Student: The target is a nucleotidyltransferase domain-containing protein from the TACK group of archaea. What is the site like?

Tutor: It combines helices with a strand, and offers hydrophobic side chains, backbone groups and charged residues. Structures and outcomes here are all computed, so each verdict rests on a predicted interface and not on an experiment.

Student: The binder is a nanobody, and both chains are numbered sequentially, with no antibody scheme.

The target is: MSPWHLGVLTMPLRSLNGLRELFLRRRAELIKRQDELFSEFTRKITCKYRKCSIVLFGSRARGTHVSYSDYDVAVIFEKISDGFKLIEELRRLKPRGFSLDLIVFELKDLEDPLVKKMLSDCVILYDALKVSNILEKKINK

The starting binder is: QLQLVESGGGLVQAGGSMRLSCAASRNIASIFMGWHRQAPGKQRELVAKIINRYTDYADSVKGRFTISRDNTKNTVYLQMNSLKVEDTAVYYCAAQTFSGDYDYWGQGTQVTVSS

In silico complex, binder last:
Amino acid sequence: MSPWHLGVLTMPLRSLNGLRELFLRRRAELIKRQDELFSEFTRKITCKYRKCSIVLFGSRARGTHVSYSDYDVAVIFEKISDGFKLIEELRRLKPRGFSLDLIVFELKDLEDPLVKKMLSDCVILYDALKVSNILEKKINK
Amino acid sequence: QLQLVESGGGLVQAGGSMRLSCAASRNIASIFMGWHRQAPGKQRELVAKIINRYTDYADSVKGRFTISRDNTKNTVYLQMNSLKVEDTAVYYCAAQTFSGDYDYWGQGTQVTVSS
Repeated sequence: MSPWHLGVLTMPLRSLNGLRELFLRRRAELIKRQDELFSEFTRKITCKYRKCSIVLFGSRARGTHVSYSDYDVAVIFEKISDGFKLIEELRRLKPRGFSLDLIVFELKDLEDPLVKKMLSDCVILYDALKVSNILEKKINK
Repeated sequence: QLQLVESGGGLVQAGGSMRLSCAASRNIASIFMGWHRQAPGKQRELVAKIINRYTDYADSVKGRFTISRDNTKNTVYLQMNSLKVEDTAVYYCAAQTFSGDYDYWGQGTQVTVSS
């Protein structure tokens, strides 16, 4: 039977292996798009707040995440006068398309053992405050 | 998604104290959490809110109510002291994710303050 009759060129994609490859490709594209949106978000933060540090923590920092896992982000400032207003301003910078968990800290909060534990496996994304020295970590490039 | 279950409501005499709890089905450290209340015949009103370590309160409850959380238990609390008859309402735990796409509500718990 001719390839025309069965649409043979598309049948390998509809096979069990072809369906698995299509699924994996779509998942990779979704992950790439989420990472691009997340990078856009962090860039907007640094454009607006030059004196901060940004760290990723949680499963994405450890590499144990799934595609729908939150980006767990801490933004660190030298001091914060109005935390609700600051968080609302940061929230407005977020594009749609990924799940974000955002926490803000002052530098002094890094002395708290619970905060240290939370950030123990973090990846530093931006470090104007040099929190890398406090957290004893190298800046992620 | 996010499920919220309130507990701790009931009957209390004026001047008394009560603690409400709201158990969340996932981590709440970076989620806006709040307590709202609705008295009979009135609109639902925000009572207290918390994000990270920051809290804020309605003027009518400042100094009497304290919102707090225990991130190890994914639980938010409302400590209510010096209760008044006008505090009688159904109290709702509420959450808003950072994305802002959805508001989540518990089913509510009744607080009745008798004189």

What does the binder substitution D56E do in CDR2?

Tutor: Computed binding is essentially unchanged, so the start remains the running best. Both acids rest against target F84. The longer glutamate also comes near the like charge of target D82, with no evident net cost.

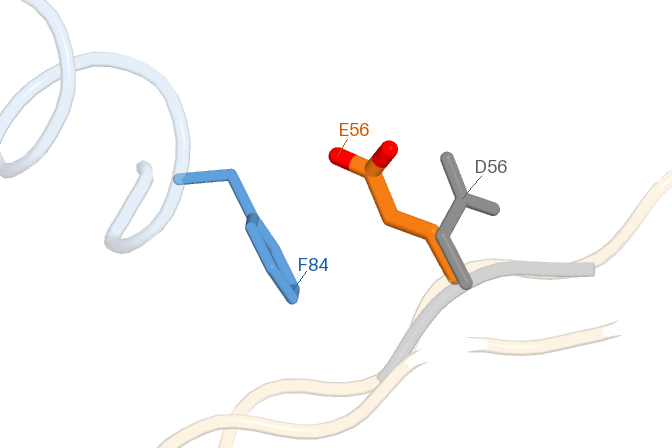
D56E beside target F84, with the old side chain gray, the new one orange and target residues blue. These views use one predicted model apiece and draw its polar contacts as dashes; some don't hold up in repeat predictions, and the text doesn't count them.

Student: And R26E, in CDR1?

Tutor: It is predicted to destabilize the complex and is dropped. The arginine forms salt bridges with target D70 and D101. A glutamate would probably repel those acids, although this candidate cannot be placed reliably enough to show its contacts.

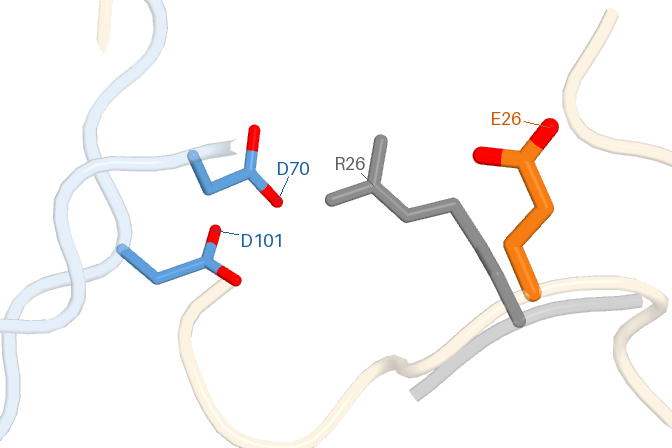
R26E laid onto the earlier design's pose, with target D70 and D101.

Student: What about N52V in CDR2?

Tutor: Computed binding goes down, so N52 stays. The asparagine touches target I87 and I103 and hydrogen-bonds to the backbone of V104. A valine side chain cannot make that bond, which may explain the loss, but the candidate's pose is uncertain.

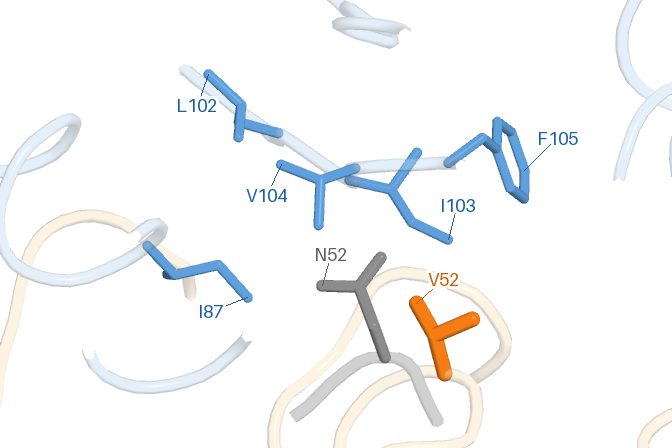
N52V with target I87 and the strand from L102 to F105.

Student: How does its neighbor I51Y fare?

Tutor: It is predicted to stabilize the complex and becomes the running best. Tyrosine keeps isoleucine's contacts with target F84 and I87, extends to I103 and V104, and hydrogen-bonds to the V104 backbone. A ring with a polar tip seems well suited to spanning helix and strand, even though binder S30 and N52 lose some packing.

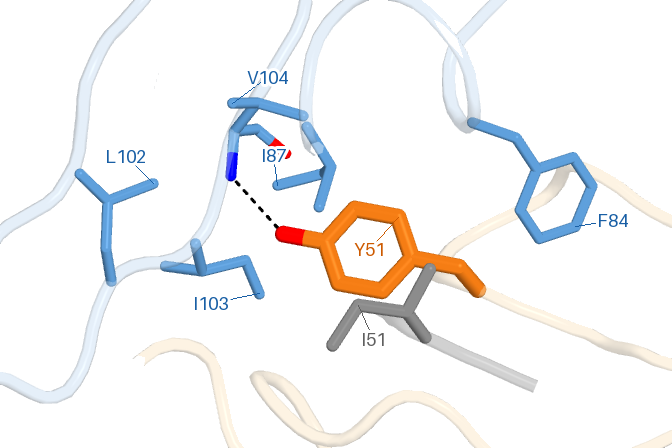
I51Y among target F84, I87, L102, I103 and V104.

Student: What if that tyrosine becomes leucine, Y51L?

Tutor: That is predicted to impair binding, so Y51 is kept. Leucine still meets target F84 and I87 but gives up the strand contacts and the hydrogen bond. Like isoleucine, it apparently does only the helix half of the job.

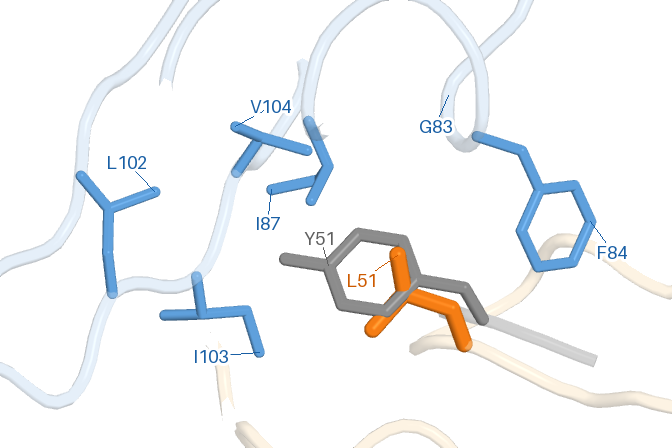
Y51L with target G83, F84, I87 and L102 to V104.

Student: Back at position 56, what does D56T do?

Tutor: Computed binding falls, and D56 stays. Either residue only grazes target F84, so the local contacts do not explain the result. Farther away, binder F98 loses a contact with target F41, but that need not be the cause.

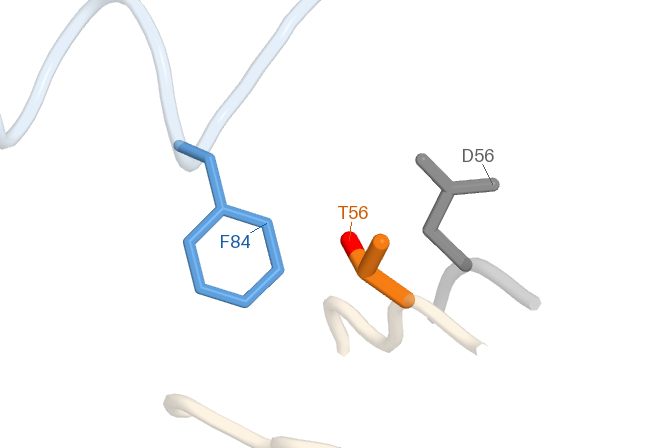
D56T beside target F84.

Student: And Y54W, also in CDR2?

Tutor: Computed binding goes up, and the running best now carries both Y51 and W54. Tyrosine lies against target I80, G83 and F84, and tryptophan adds V104. Its broader ring plausibly covers more of this hydrophobic patch. Binder F98 meanwhile loses touch with target F41 and K94, suggesting that those contacts are dispensable.

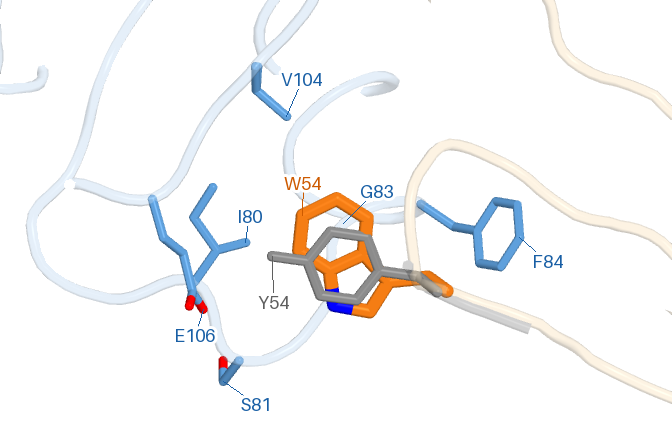
Y54W with target I80, S81, G83, F84, V104 and E106.

Student: Moving to CDR3, what happens with F98L?

Tutor: It is predicted to destabilize the complex severely and is discarded. Phenylalanine nestles among target I87, L90, R91, L100 and L102, and its backbone hydrogen-bonds to R91. Leucine merely brushes R91, L100 and D101, while binder R26 and S30 lose their bonds to target D101. The ring probably serves as an anchor that also holds other contacts in place.

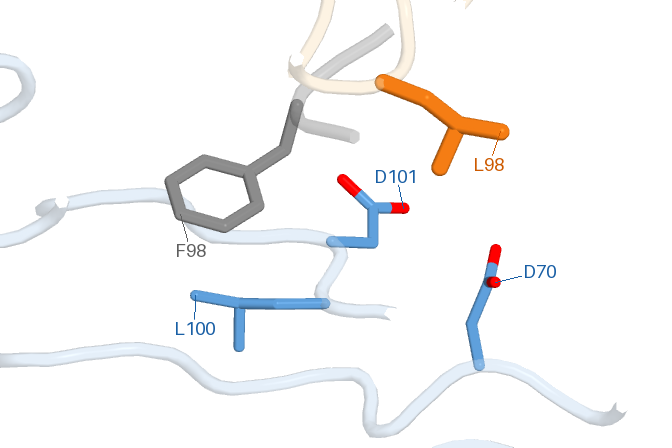
F98L with the old binder laid onto the new pose, showing target D70, L100 and D101.

Student: What does S30D do in CDR1?

Tutor: This candidate is predicted to impair binding, so serine remains. S30 hydrogen-bonds to target D101, whereas the aspartate sits against target M118 in a shifted pose. Binder R26 loses its salt bridge to D101, and binder N52 trades the target's V104 backbone for D109. Repulsion between the new acid and D101 is a likely trigger.

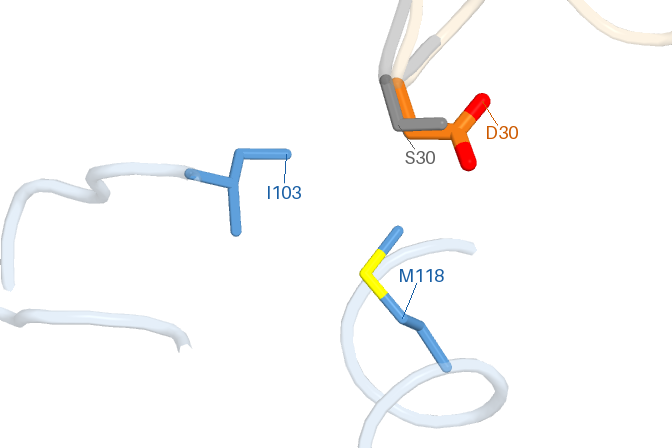
S30D with the old binder laid onto the new pose, showing target I103 and M118.

Student: How about F98I?

Tutor: Computed binding drops sharply, and F98 is retained. Isoleucine reaches target L102 and I103 but loses L100 and the helix residues I87, L90 and R91. Together with leucine, it suggests that hydrophobicity alone cannot replace the size and flat shape of the ring.

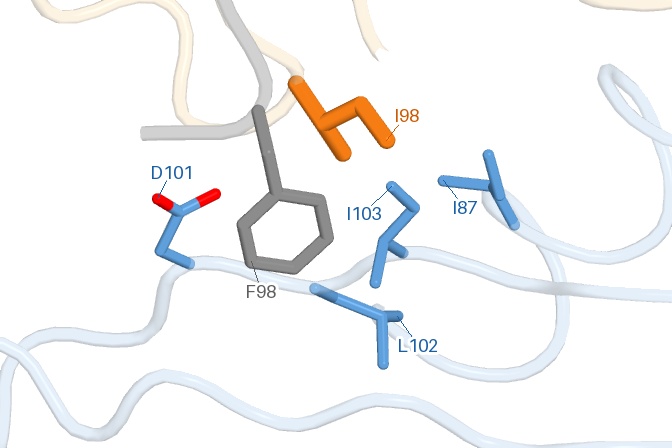
F98I with the old binder laid onto the new pose, showing target I87 and D101 to I103.

Student: What is the result for W54V?

Tutor: It is predicted to impair binding greatly, so W54 stays. Valine still touches target G83 and F84 but no longer I80 or V104. The order of tryptophan, tyrosine and valine fits the idea that wider coverage of this patch helps.

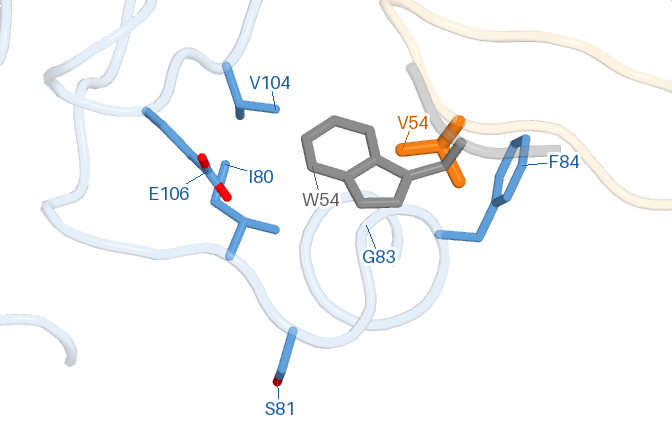
W54V with target I80, S81, G83, F84, V104 and E106.

Student: And A29M in CDR1?

Tutor: It is predicted to improve binding and joins Y51 and W54 in the running best. Alanine only skims target I103 and M118, while methionine settles against the helix residues L114 and M118. Its long, flexible, nonpolar side chain seems to close a gap that a methyl group leaves open. Binder R53 also gains packing against target E106.

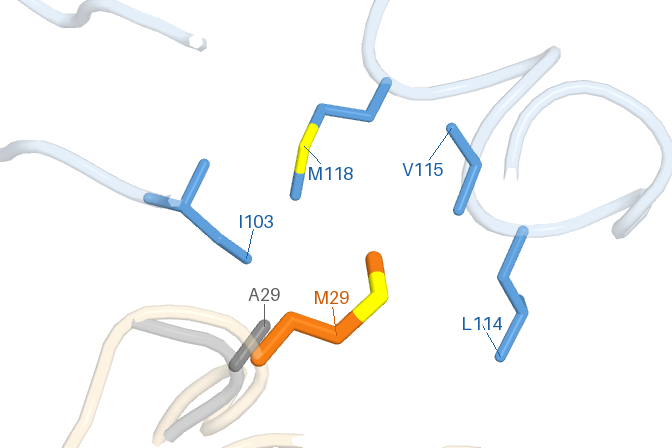
A29M with target I103, L114, V115 and M118.

Student: Staying in CDR1, what about F32I?

Tutor: Computed binding holds steady, and the substitution is not adopted. Isoleucine contacts target F84 and I87 just as phenylalanine does, while hydrogen bonds around target R91 rearrange. This position does not appear to need a ring.

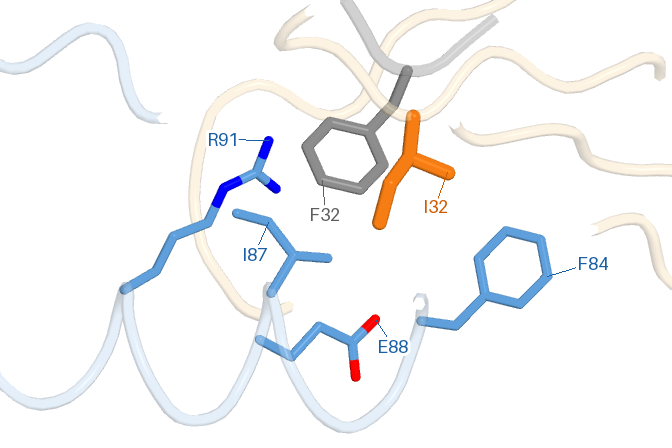
F32I with target F84, I87, E88 and R91.

Student: What does Y102A do in the binder's CDR3?

Tutor: It is predicted to be neutral, leaving the running best as it is. Neither tyrosine nor alanine makes a lasting contact with the target, which probably explains the tolerance. Binder M29 loses its contact with target L114 without a clear penalty.

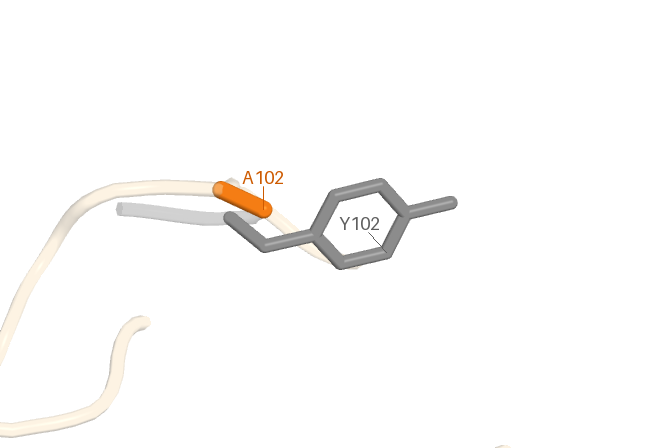
Y102A on the binder, with no target residue close enough to be drawn.

Student: And F32M?

Tutor: Predicted binding stays about level, so F32 is kept. Methionine holds on to target F84 but not I87, and binder Q96 and T97 lose their hydrogen bonds to target R91. Evidently a modelled contact can vanish without changing the outcome.

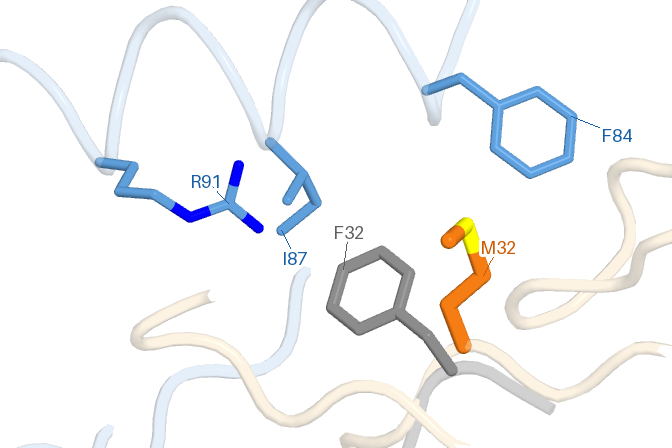
F32M with target F84, I87 and R91.

Student: What happens with W54Y, now that M29 is present?

Tutor: Computed binding goes down, and tryptophan stays. Tyrosine keeps target I80, G83 and F84 but loses V104, and binder S30 and R53 shed some packing. This mirrors Y54W and supports the inference that reaching V104 matters.

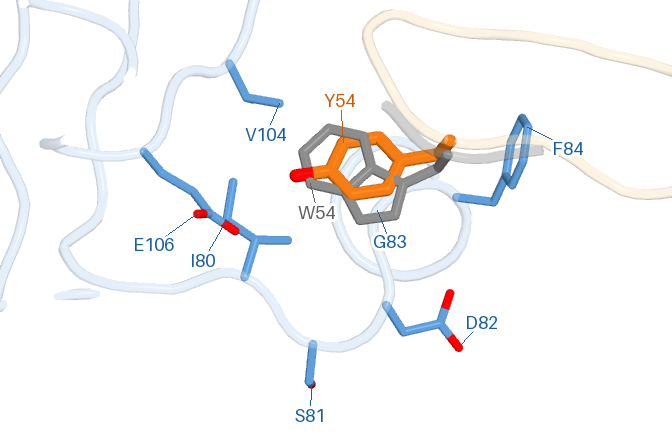
W54Y with target I80 to F84, V104 and E106.

Student: Which design is best overall?

Tutor: The one combining A29M, I51Y and Y54W. It is predicted to bind far better than the start, and its interface is modelled with confidence.

Its sequence is: QLQLVESGGGLVQAGGSMRLSCAASRNIMSIFMGWHRQAPGKQRELVAKIYNRWTDYADSVKGRFTISRDNTKNTVYLQMNSLKVEDTAVYYCAAQTFSGDYDYWGQGTQVTVSS

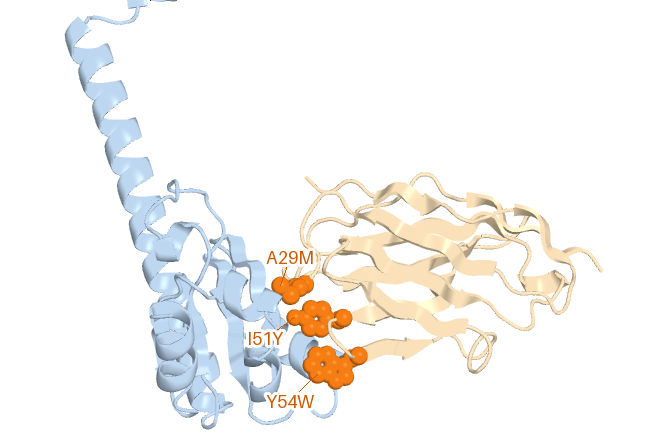
The whole final complex, with the target pale blue, the binder pale orange and the side chains that differ from the start as orange spheres.

Student: So what does this target want from a binder?

Tutor: The predictions favor large side chains that span its hydrophobic helix and strand surfaces. Binder position 98 prefers phenylalanine, set among target I87, L90, R91, L100 and L102. Position 54 prefers tryptophan, stretching from target I80 and F84 to V104. Position 51 prefers tyrosine, which combines packing with a hydrogen bond to the V104 backbone. Methionine at 29 extends the interface to target L114 and M118.

Around that core, the predictions favor matched polar partners: binder N52 for the target's V104 backbone and binder S30 for target D101. Binder R53 pairs with target E106 and D109, although no candidate tests it. Binder position 32 accepts the other hydrophobic residues tried, 102 tolerates alanine, and 56 tolerates glutamate.

The predictions argue against acids at binder positions 26 and 30, near the target's own acids, and against valine at 52, leucine at 51 and threonine at 56. Above all, they disfavor replacing the rings at 54 and 98 with smaller aliphatic side chains.